Mutations in a minibinder against a short-chain dehydrogenase

The target was a short-chain dehydrogenase from Gammaproteobacteria.

Target sequence: MTQPSHTAFITGASSGIGAIYAERLAARGYNLILAARREDRLQALADQLQARYAIQASILKADLSEEHGIAAVEQRLQQDPAIDLFINNAGTAKLAGFLASTPREHQAIHTLNTTALLRLSYAALAAFTPRRRGR

Starting binder sequence: DEELEVTVIVFFDTEREENVATFDVPDLGLSFVFRGSADTVAEKLERVIFGGSFEELEEEIVEFDDIDDILDN

A model of the two together, with the target as the first chain:
Amino acid sequence: MTQPSHTAFITGASSGIGAIYAERLAARGYNLILAARREDRLQALADQLQARYAIQASILKADLSEEHGIAAVEQRLQQDPAIDLFINNAGTAKLAGFLASTPREHQAIHTLNTTALLRLSYAALAAFTPRRRGR
Amino acid sequence: DEELEVTVIVFFDTEREENVATFDVPDLGLSFVFRGSADTVAEKLERVIFGGSFEELEEEIVEFDDIDDILDN
Repeated sequence: MTQPSHTAFITGASSGIGAIYAERLAARGYNLILAARREDRLQALADQLQARYAIQASILKADLSEEHGIAAVEQRLQQDPAIDLFINNAGTAKLAGFLASTPREHQAIHTLNTTALLRLSYAALAAFTPRRRGR
Repeated sequence: DEELEVTVIVFFDTEREENVATFDVPDLGLSFVFRGSADTVAEKLERVIFGGSFEELEEEIVEFDDIDDILDN
């Protein structure tokens, strides 16, 4: 007898849209890895979702404005083969290029926060493609 | 000097045997869904994040309401 196991890895999970994703995925039976800067809020959410939805939830304290926080998320994506869904929600970005009202706004796209978005997306793509597991 | 919230969702679609990445900016009502090889998806994400080729990406603008729409489509 095998138990199907899907794990979602969610950054920015302690509040806002990230917490909404965490609850919806727990309701669908996903196990969770919840990452954010606020360890106390993460632990409270993990405890709540485990109690409510009979899933496993773990936390990862990570600050995605810092190199070591980004690296911790990359390493977890590479090292945990159960992960088959990644939600990067810890970032804000200045996406002035979509507003396209002045030439200066094209340069604002190259903010420090966009590096974390792209790096972690590459890490997820690299991890998931060989696994051929997901939705 | 406005910061916009961005969500990127990445998974592998086993039915189509391809990678999927979404790029969502709720405050602008703007969403992209990129599908394909890992290299193709990564290149399109790079383009939207760095803003170099919006005209080439307009065909991939989509509307979706929530994560269930992403996972089910």

All structures here were modelled, so every effect on binding is a prediction rather than a measurement.

1. The first candidate carried Glu5→Leu in the binder's first strand, where the glutamate grazed target Ile17, Gly91 and Thr92. In silico it was about level with the starting design, which remained the parent. Leucine packed against target Ile17, but this small hydrophobic contact brought no evident benefit.

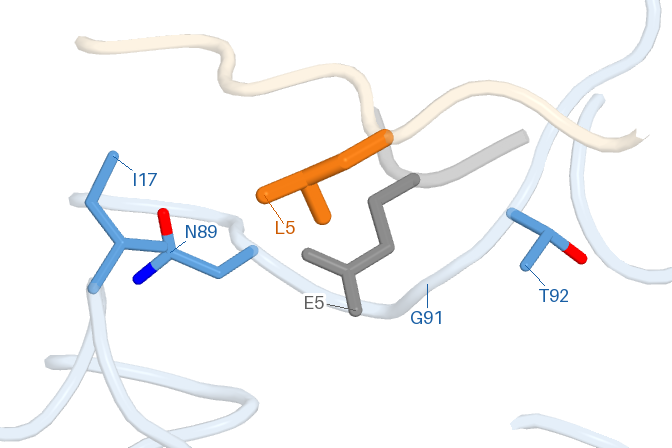
Glu5→Leu, with the old side chain in gray, the new one in orange, and target Ile17, Asn89, Gly91 and Thr92 in blue. Here and below, any dashes link polar atoms that lie close in one sampled model; some don't hold up in repeat predictions, and the text doesn't count them.

2. Phe23→Tyr added a hydroxyl to a second-strand ring that rested on target Leu95. The candidate outperformed the parent in silico and replaced it. Tyrosine only brushed target Ala93, Phe98 and Leu117, while binder Val6 gained packing against target Thr92. These modest changes did not clearly explain the gain.

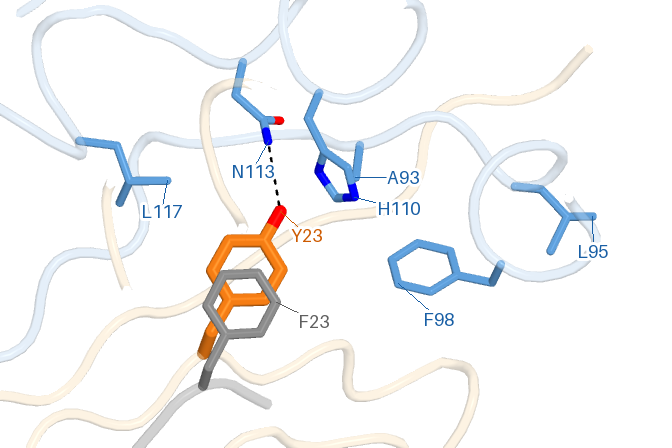
Phe23→Tyr, with target Ala93, Leu95, Phe98 and Leu117.

3. In the third helix, Asp68→Glu lengthened an acid that formed a salt bridge with target Arg28. Computed performance was essentially unchanged, and the parent was kept. Glutamate lay against Arg28 and paired with target Arg24 instead, suggesting that either arginine could serve as partner to a negative charge here.

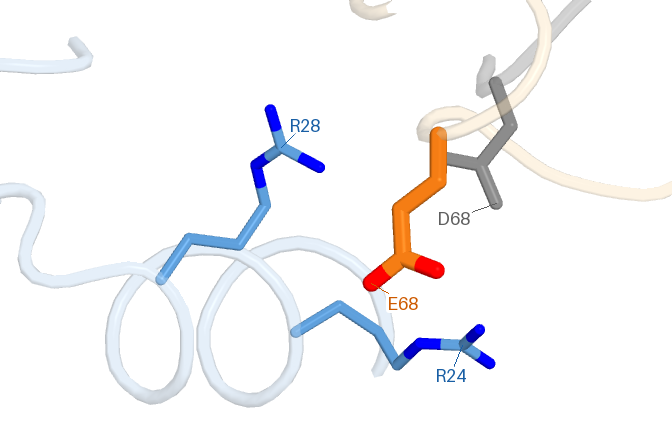
Asp68→Glu beside target Arg24 and Arg28.

4. Leu4→Trp/Leu45→Val/Ile67→Leu altered three hydrophobic residues. First-strand Leu4 shared a backbone hydrogen bond with target Ala93 and packed against Leu95; first-helix Leu45 skimmed target Leu118, Ser121 and Leu125; third-helix Ile67 rested on target Tyr21 and Leu25. The combination underperformed in silico. Tryptophan kept the backbone bond but lost Leu95, valine reached only Ser121, and leucine kept both partners. Poorer packing at position 4 or 45 may have been responsible, though neither was tested alone.

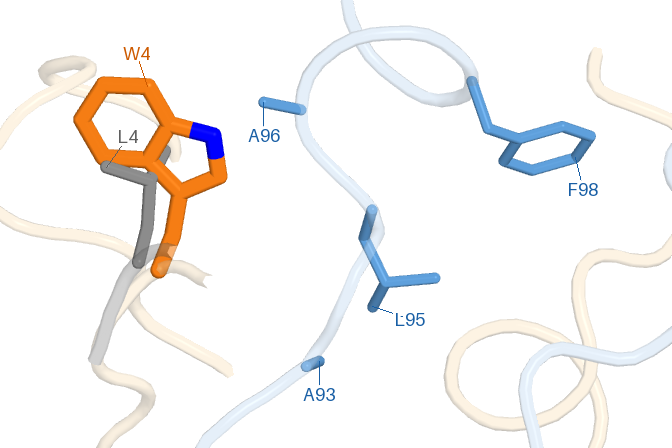
Leu4→Trp, with target Ala93, Leu95, Ala96 and Phe98.

5. Next came Asp1→Glu/Tyr23→Ser/Ala42→Glu. Terminal Asp1 grazed target Ala96, Tyr23 made its light contacts, and Ala42 in the first helix packed against target Tyr122. In silico, this candidate underperformed the parent. Glu1 brushed target Glu105 and Glu42 added target Leu125, but Ser23 had no lasting contact. Losing the ring or placing a charge beside hydrophobic residues could each have been costly.

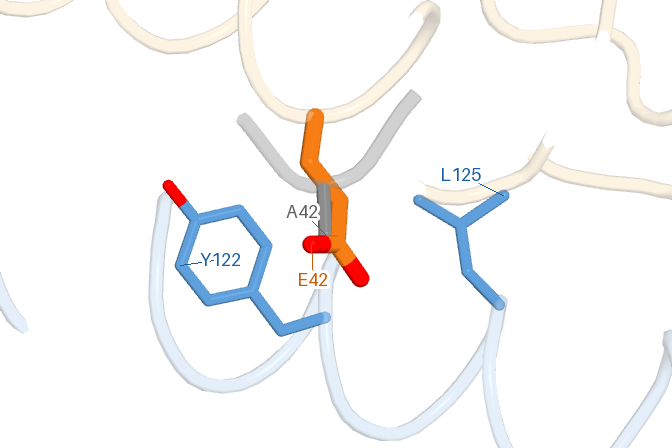
Ala42→Glu beside target Tyr122 and Leu125.

6. Val10→Ser changed a first-strand residue that bonded to the backbone of target Phe86 and sat among target Ser121, Ala124, Leu125 and Phe128. The candidate underperformed by a wide margin in silico. No reliable bound arrangement emerged, so its contacts could not be read. A small polar side chain probably could not fill this largely hydrophobic site, and serine also favors strands less than valine does.

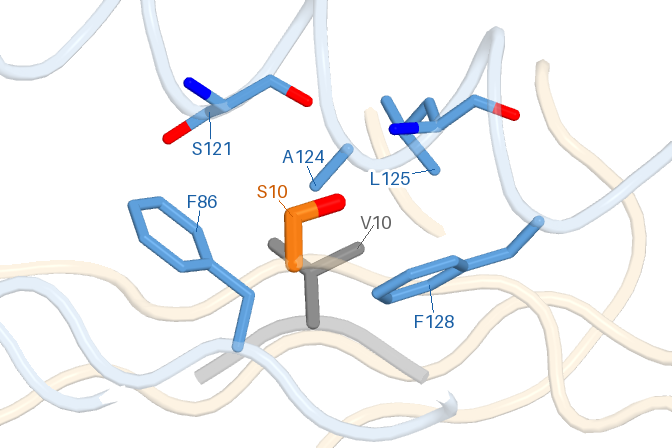
Val10→Ser superimposed on the parent's pose, with target Phe86, Ser121, Ala124, Leu125 and Phe128.

7. Glu2→Gln/Thr22→Ile/Val25→Ile combined a loop mutation with two in the second strand. Glu2 had a backbone hydrogen bond with target Leu95, Thr22 had no regular partner, and Val25 grazed target Phe98. This candidate outperformed in silico, and all three mutations passed into the new parent. Gln2 only brushed target Ala93 and Lys94, and Ile22 stayed clear of the target. Binder Ile25 and Phe32 now packed against target Ile109, binder Tyr23 hydrogen-bonded to target Thr111, and binder Glu3 reached target Leu112. Engaging this target strand plausibly helped, although no single mutation could be credited.

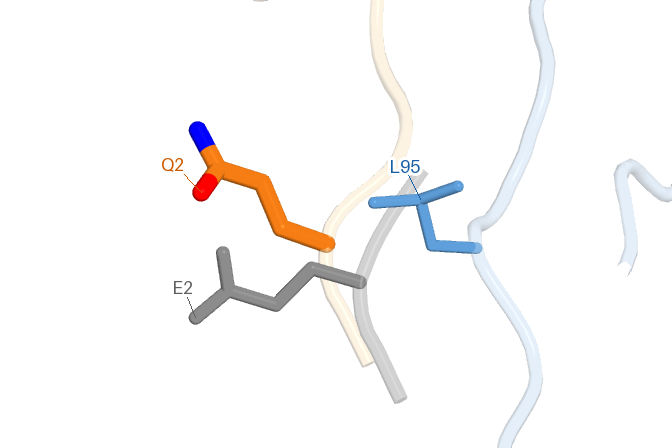
Glu2→Gln, with target Leu95.

8. Glu3→Asp shortened a loop residue that hydrogen-bonded to target Thr92 and lay against target Lys94 and Leu112. The shorter acid underperformed in silico. It formed a salt bridge with Lys94 but lost Thr92 and Leu112, and binder Val6 lost packing against target Gly91 and Thr92. Glutamate's reach apparently mattered more than the new charge pair.

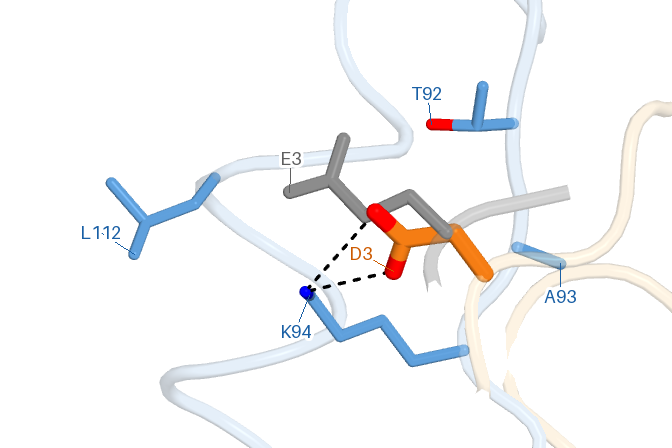
Glu3→Asp among target Thr92, Ala93, Lys94 and Leu112.

9. Glu5→Asn/Asp13→Ser/Leu28→Met changed two first-strand residues and one in a loop. In the parent, Glu5 packed against target Ile17, Asp13 grazed target Arg135, and Leu28 rested on target Leu95. The set underperformed in silico. Asn5 only skimmed target Gly91 and Thr92, Ser13 had no stable contact, and Met28 scarcely met Leu95. The cost may have been shared among these losses.

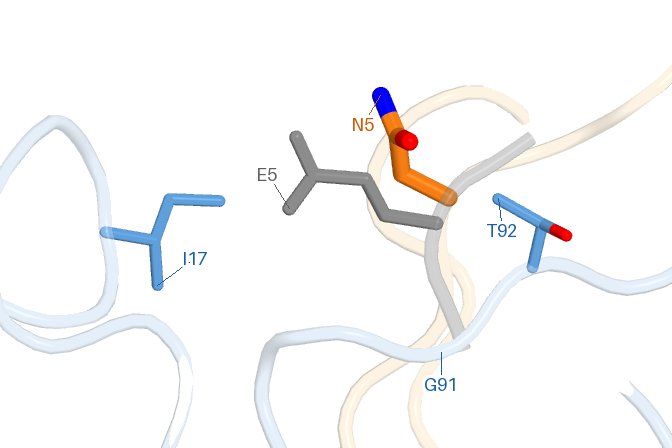
Glu5→Asn, with target Ile17, Gly91 and Thr92.

10. Tyr23→Lys replaced the ring that by now packed against target Ile109 and hydrogen-bonded to target Thr111. Lysine underperformed tyrosine in silico. Like serine before it, it found no lasting partner, and binder Glu3 and Val6 also lost contacts with target Thr92. The site seemed to suit a rigid ring with a polar tip better than a flexible, charged chain.

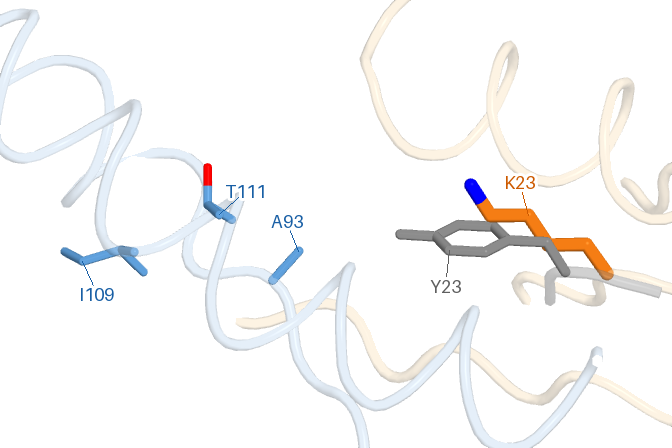
Tyr23→Lys, with target Ala93, Ile109 and Thr111.

11. Ile9→Trp enlarged a first-strand side chain lying on target Tyr21 and Ile87. The candidate roughly matched the parent in silico and was not carried forward. Tryptophan kept both partners and added target Leu85, while binder Glu55 lost a backbone bond to target Glu105. There appeared to be room for bulk, but no net reward for it.

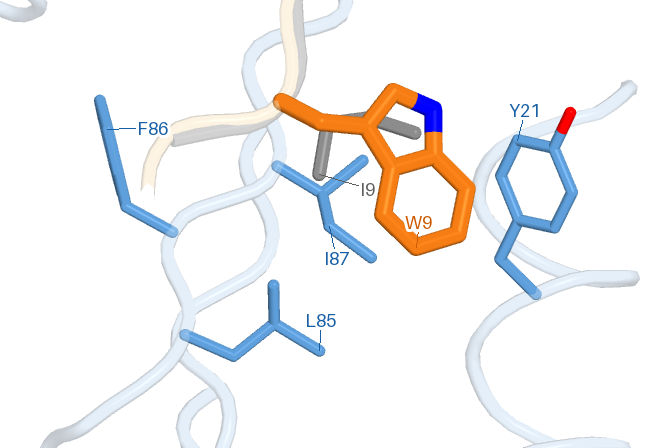
Ile9→Trp beside target Tyr21, Leu85, Phe86 and Ile87.

12. Further along that strand, Phe11→Tyr modified a ring packed against target Leu85 and Arg135. In silico the candidate outperformed the parent and took its place. The ring kept the same partners, while the binder's third helix adjusted: Ile67 gained target Ile20, Leu71 gained target Tyr21, and Asp68 took over from Asp66 in pairing with target Arg24. No hydrogen bond from the hydroxyl to the target appeared, so the benefit may have been indirect.

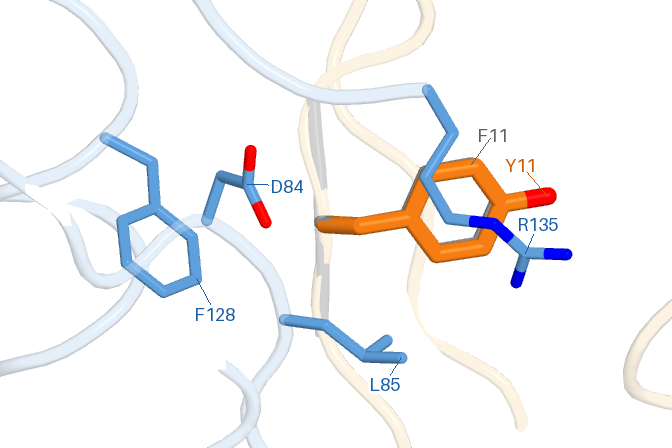
Phe11→Tyr among target Asp84, Leu85, Phe128 and Arg135.

13. Gln2→Trp/Ala42→Ile/Leu71→Phe enlarged three side chains. Gln2 brushed target Ala93 and Lys94, and Ala42 met target Tyr122. Third-helix Leu71 packed against target Tyr21, Leu25 and Arg28, with a backbone hydrogen bond to Arg135. The candidate underperformed heavily in silico. Trp2 made only light contacts, Ile42 added target Ser121 and Leu125, and Phe71 traded packing against Arg28 for target Leu85 and Arg135. The contacts did not explain so large a loss, though crowding was possible.

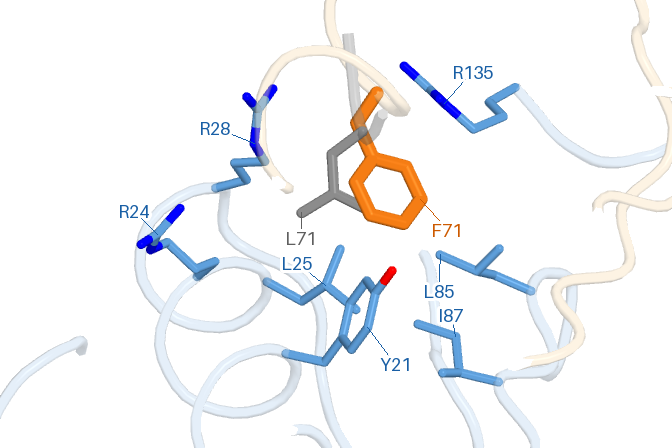
Leu71→Phe, with target Tyr21, Leu25, Arg28, Leu85 and Arg135.

14. Ile49→Asn altered a first-helix residue that packed against target Thr111, Thr114 and Leu118 and bonded through its backbone to Thr111. In silico, this single mutation underperformed by a large margin. Asparagine still met Thr111 and Leu118, but lost Thr114 and the hydrogen bond. Burying a polar amide in place of a branched hydrocarbon was probably unfavorable.

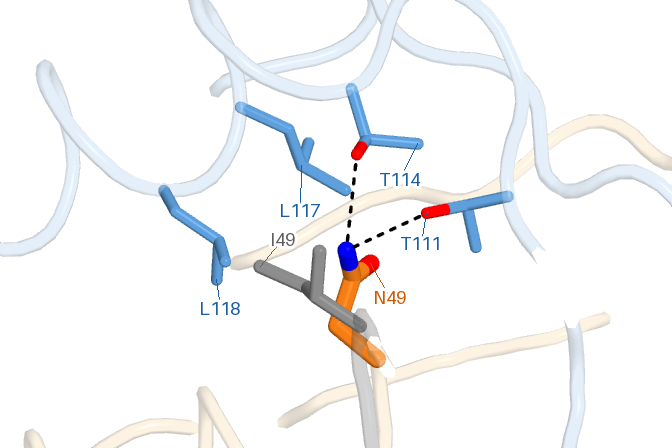
Ile49→Asn among target Thr111, Thr114, Leu117 and Leu118.

15. The next candidate carried Thr7→Leu/Gly51→Trp/Leu71→Glu. First-strand Thr7 lay on target Tyr21 and hydrogen-bonded to target Asn89, loop residue Gly51 paired with the backbone of target Ile109, and Leu71 sat against target Tyr21, Leu25 and Arg28. It greatly underperformed in silico. Leu7 gained packing but lost the hydrogen bond, Trp51 disengaged, and Glu71 only grazed target Arg28 and Tyr30. Each mutation removed an interaction, so any of them might have contributed.

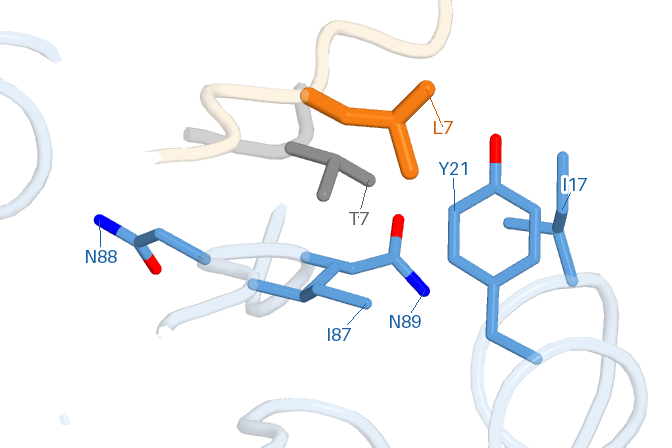
Thr7→Leu, with target Ile17, Tyr21 and Asn89.

16. Asp13→Gln neutralized a residue at the end of the first strand that only lightly touched target Arg135. The candidate underperformed sharply in silico. Glutamine had no persistent contact, and neighboring binder Thr14 lost its hydrogen bonds to the Arg135 backbone. Aspartate may have shaped the end of the strand, or complemented the nearby target arginines from a distance.

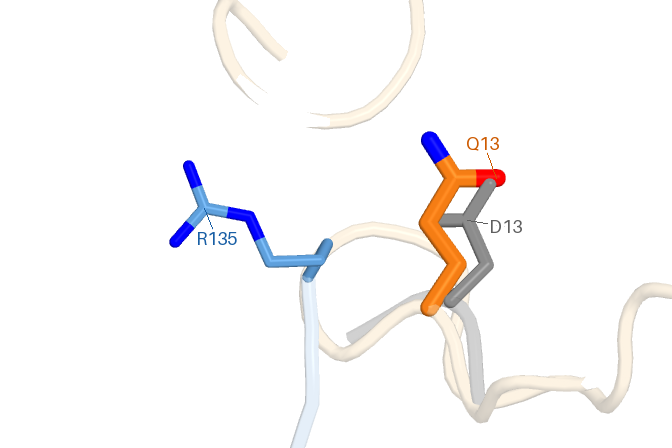
Asp13→Gln beside target Arg135.

17. Leu4→Tyr/Gly52→Glu/Glu63→Pro involved the first strand and two loops. Leu4 and Gly52 made backbone hydrogen bonds with target Ala93 and Ile109, respectively, and Glu63 formed a salt bridge with target Arg104. Together the mutations underperformed in silico. Tyr4 kept its bond and added target Leu95, whereas Glu52 and Pro63 both lost touch with the target. The loop losses plausibly outweighed the added packing.

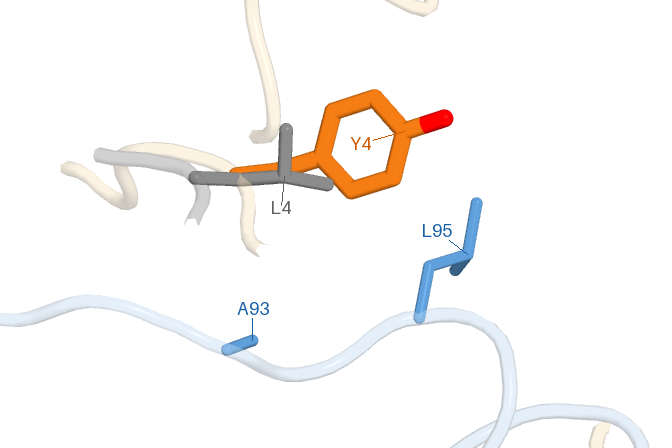
Leu4→Tyr beside target Ala93 and Leu95.

18. Thr7→Asn/Glu46→Phe/Ile67→Leu spanned a strand and two helices. Thr7 engaged target Tyr21 and Asn89, first-helix Glu46 packed against and hydrogen-bonded to target Tyr122, and Ile67 rested on target Ile20 and Tyr21. In silico the candidate underperformed severely. Asn7 merely packed against Asn89, Phe46 left Tyr122 for target Leu118, and Leu67 added target Ile17. The lost hydrogen bonds offered a likely explanation, although the mutations were not separated.

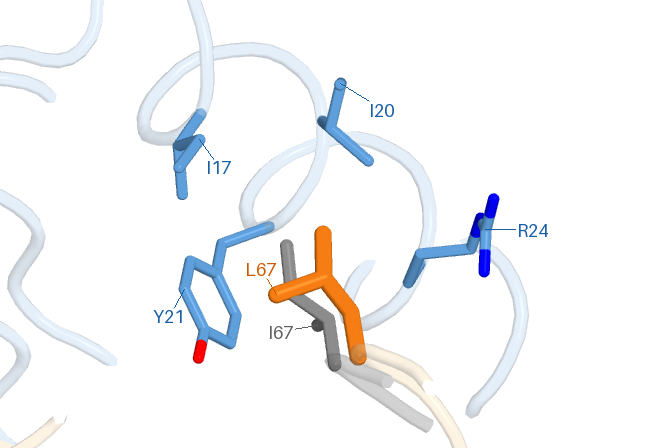
Ile67→Leu among target Ile17, Ile20, Tyr21 and Arg24.

19. Asp13→Tyr put an aromatic ring where the aspartate grazed target Arg135. It underperformed the parent by a wide margin in silico. Tyrosine found no stable partner, the binder shifted on the target, and binder Glu3 lost target Thr92 and Leu112 at the strand's opposite end. Along with the glutamine and serine candidates, this suggested a role for aspartate that its direct contacts did not reveal.

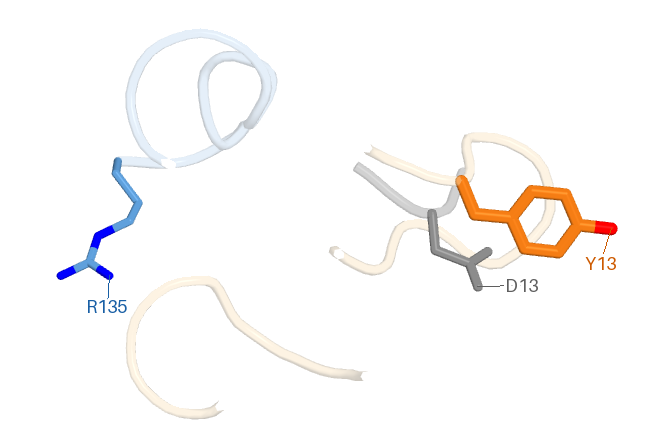
Asp13→Tyr beside target Arg135.

The best design was candidate 12, which carried Glu2→Gln/Phe11→Tyr/Thr22→Ile/Phe23→Tyr/Val25→Ile. It far outperformed the starting design in silico, and its interface was predicted with confidence.

Final binder sequence: DQELEVTVIVYFDTEREENVAIYDIPDLGLSFVFRGSADTVAEKLERVIFGGSFEELEEEIVEFDDIDDILDN

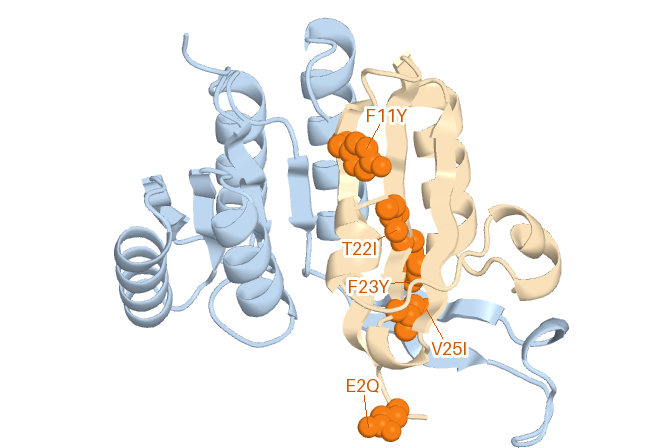
The final complex, with the target in pale blue, the binder in pale orange, and side chains that differ from the start as orange spheres.

The predictions favored a binder whose first strand paired with the target backbone through positions 4, 6, 8, 10 and 12. Single mutations gave the clearest support for hydrophobic side chains at binder Val10, facing target Ala124, Leu125 and Phe128, and at binder Ile49, facing target Thr114 and Leu118. They also favored aspartate at binder position 13, the longer glutamate at 3, and tyrosine over phenylalanine at 11 and 23.

Combined mutations gave less certain support for glycines at binder positions 51 and 52 against target Ile109, for hydrogen bonding by binder Thr7 and Glu46, and for leucine at 71. Binder Gln2, Ile22 and Ile25 were supported only as a group. Acids in the binder's third helix complemented target Arg24 and Arg28.

The models disfavored polar replacements at binder positions 10 and 49, loss of the ring at 23, and every tested replacement of Asp13, slight though its contact was. Extra hydrophobic surface was not enough in itself: leucine at 5 and tryptophan at 9 each added packing without improving predicted binding.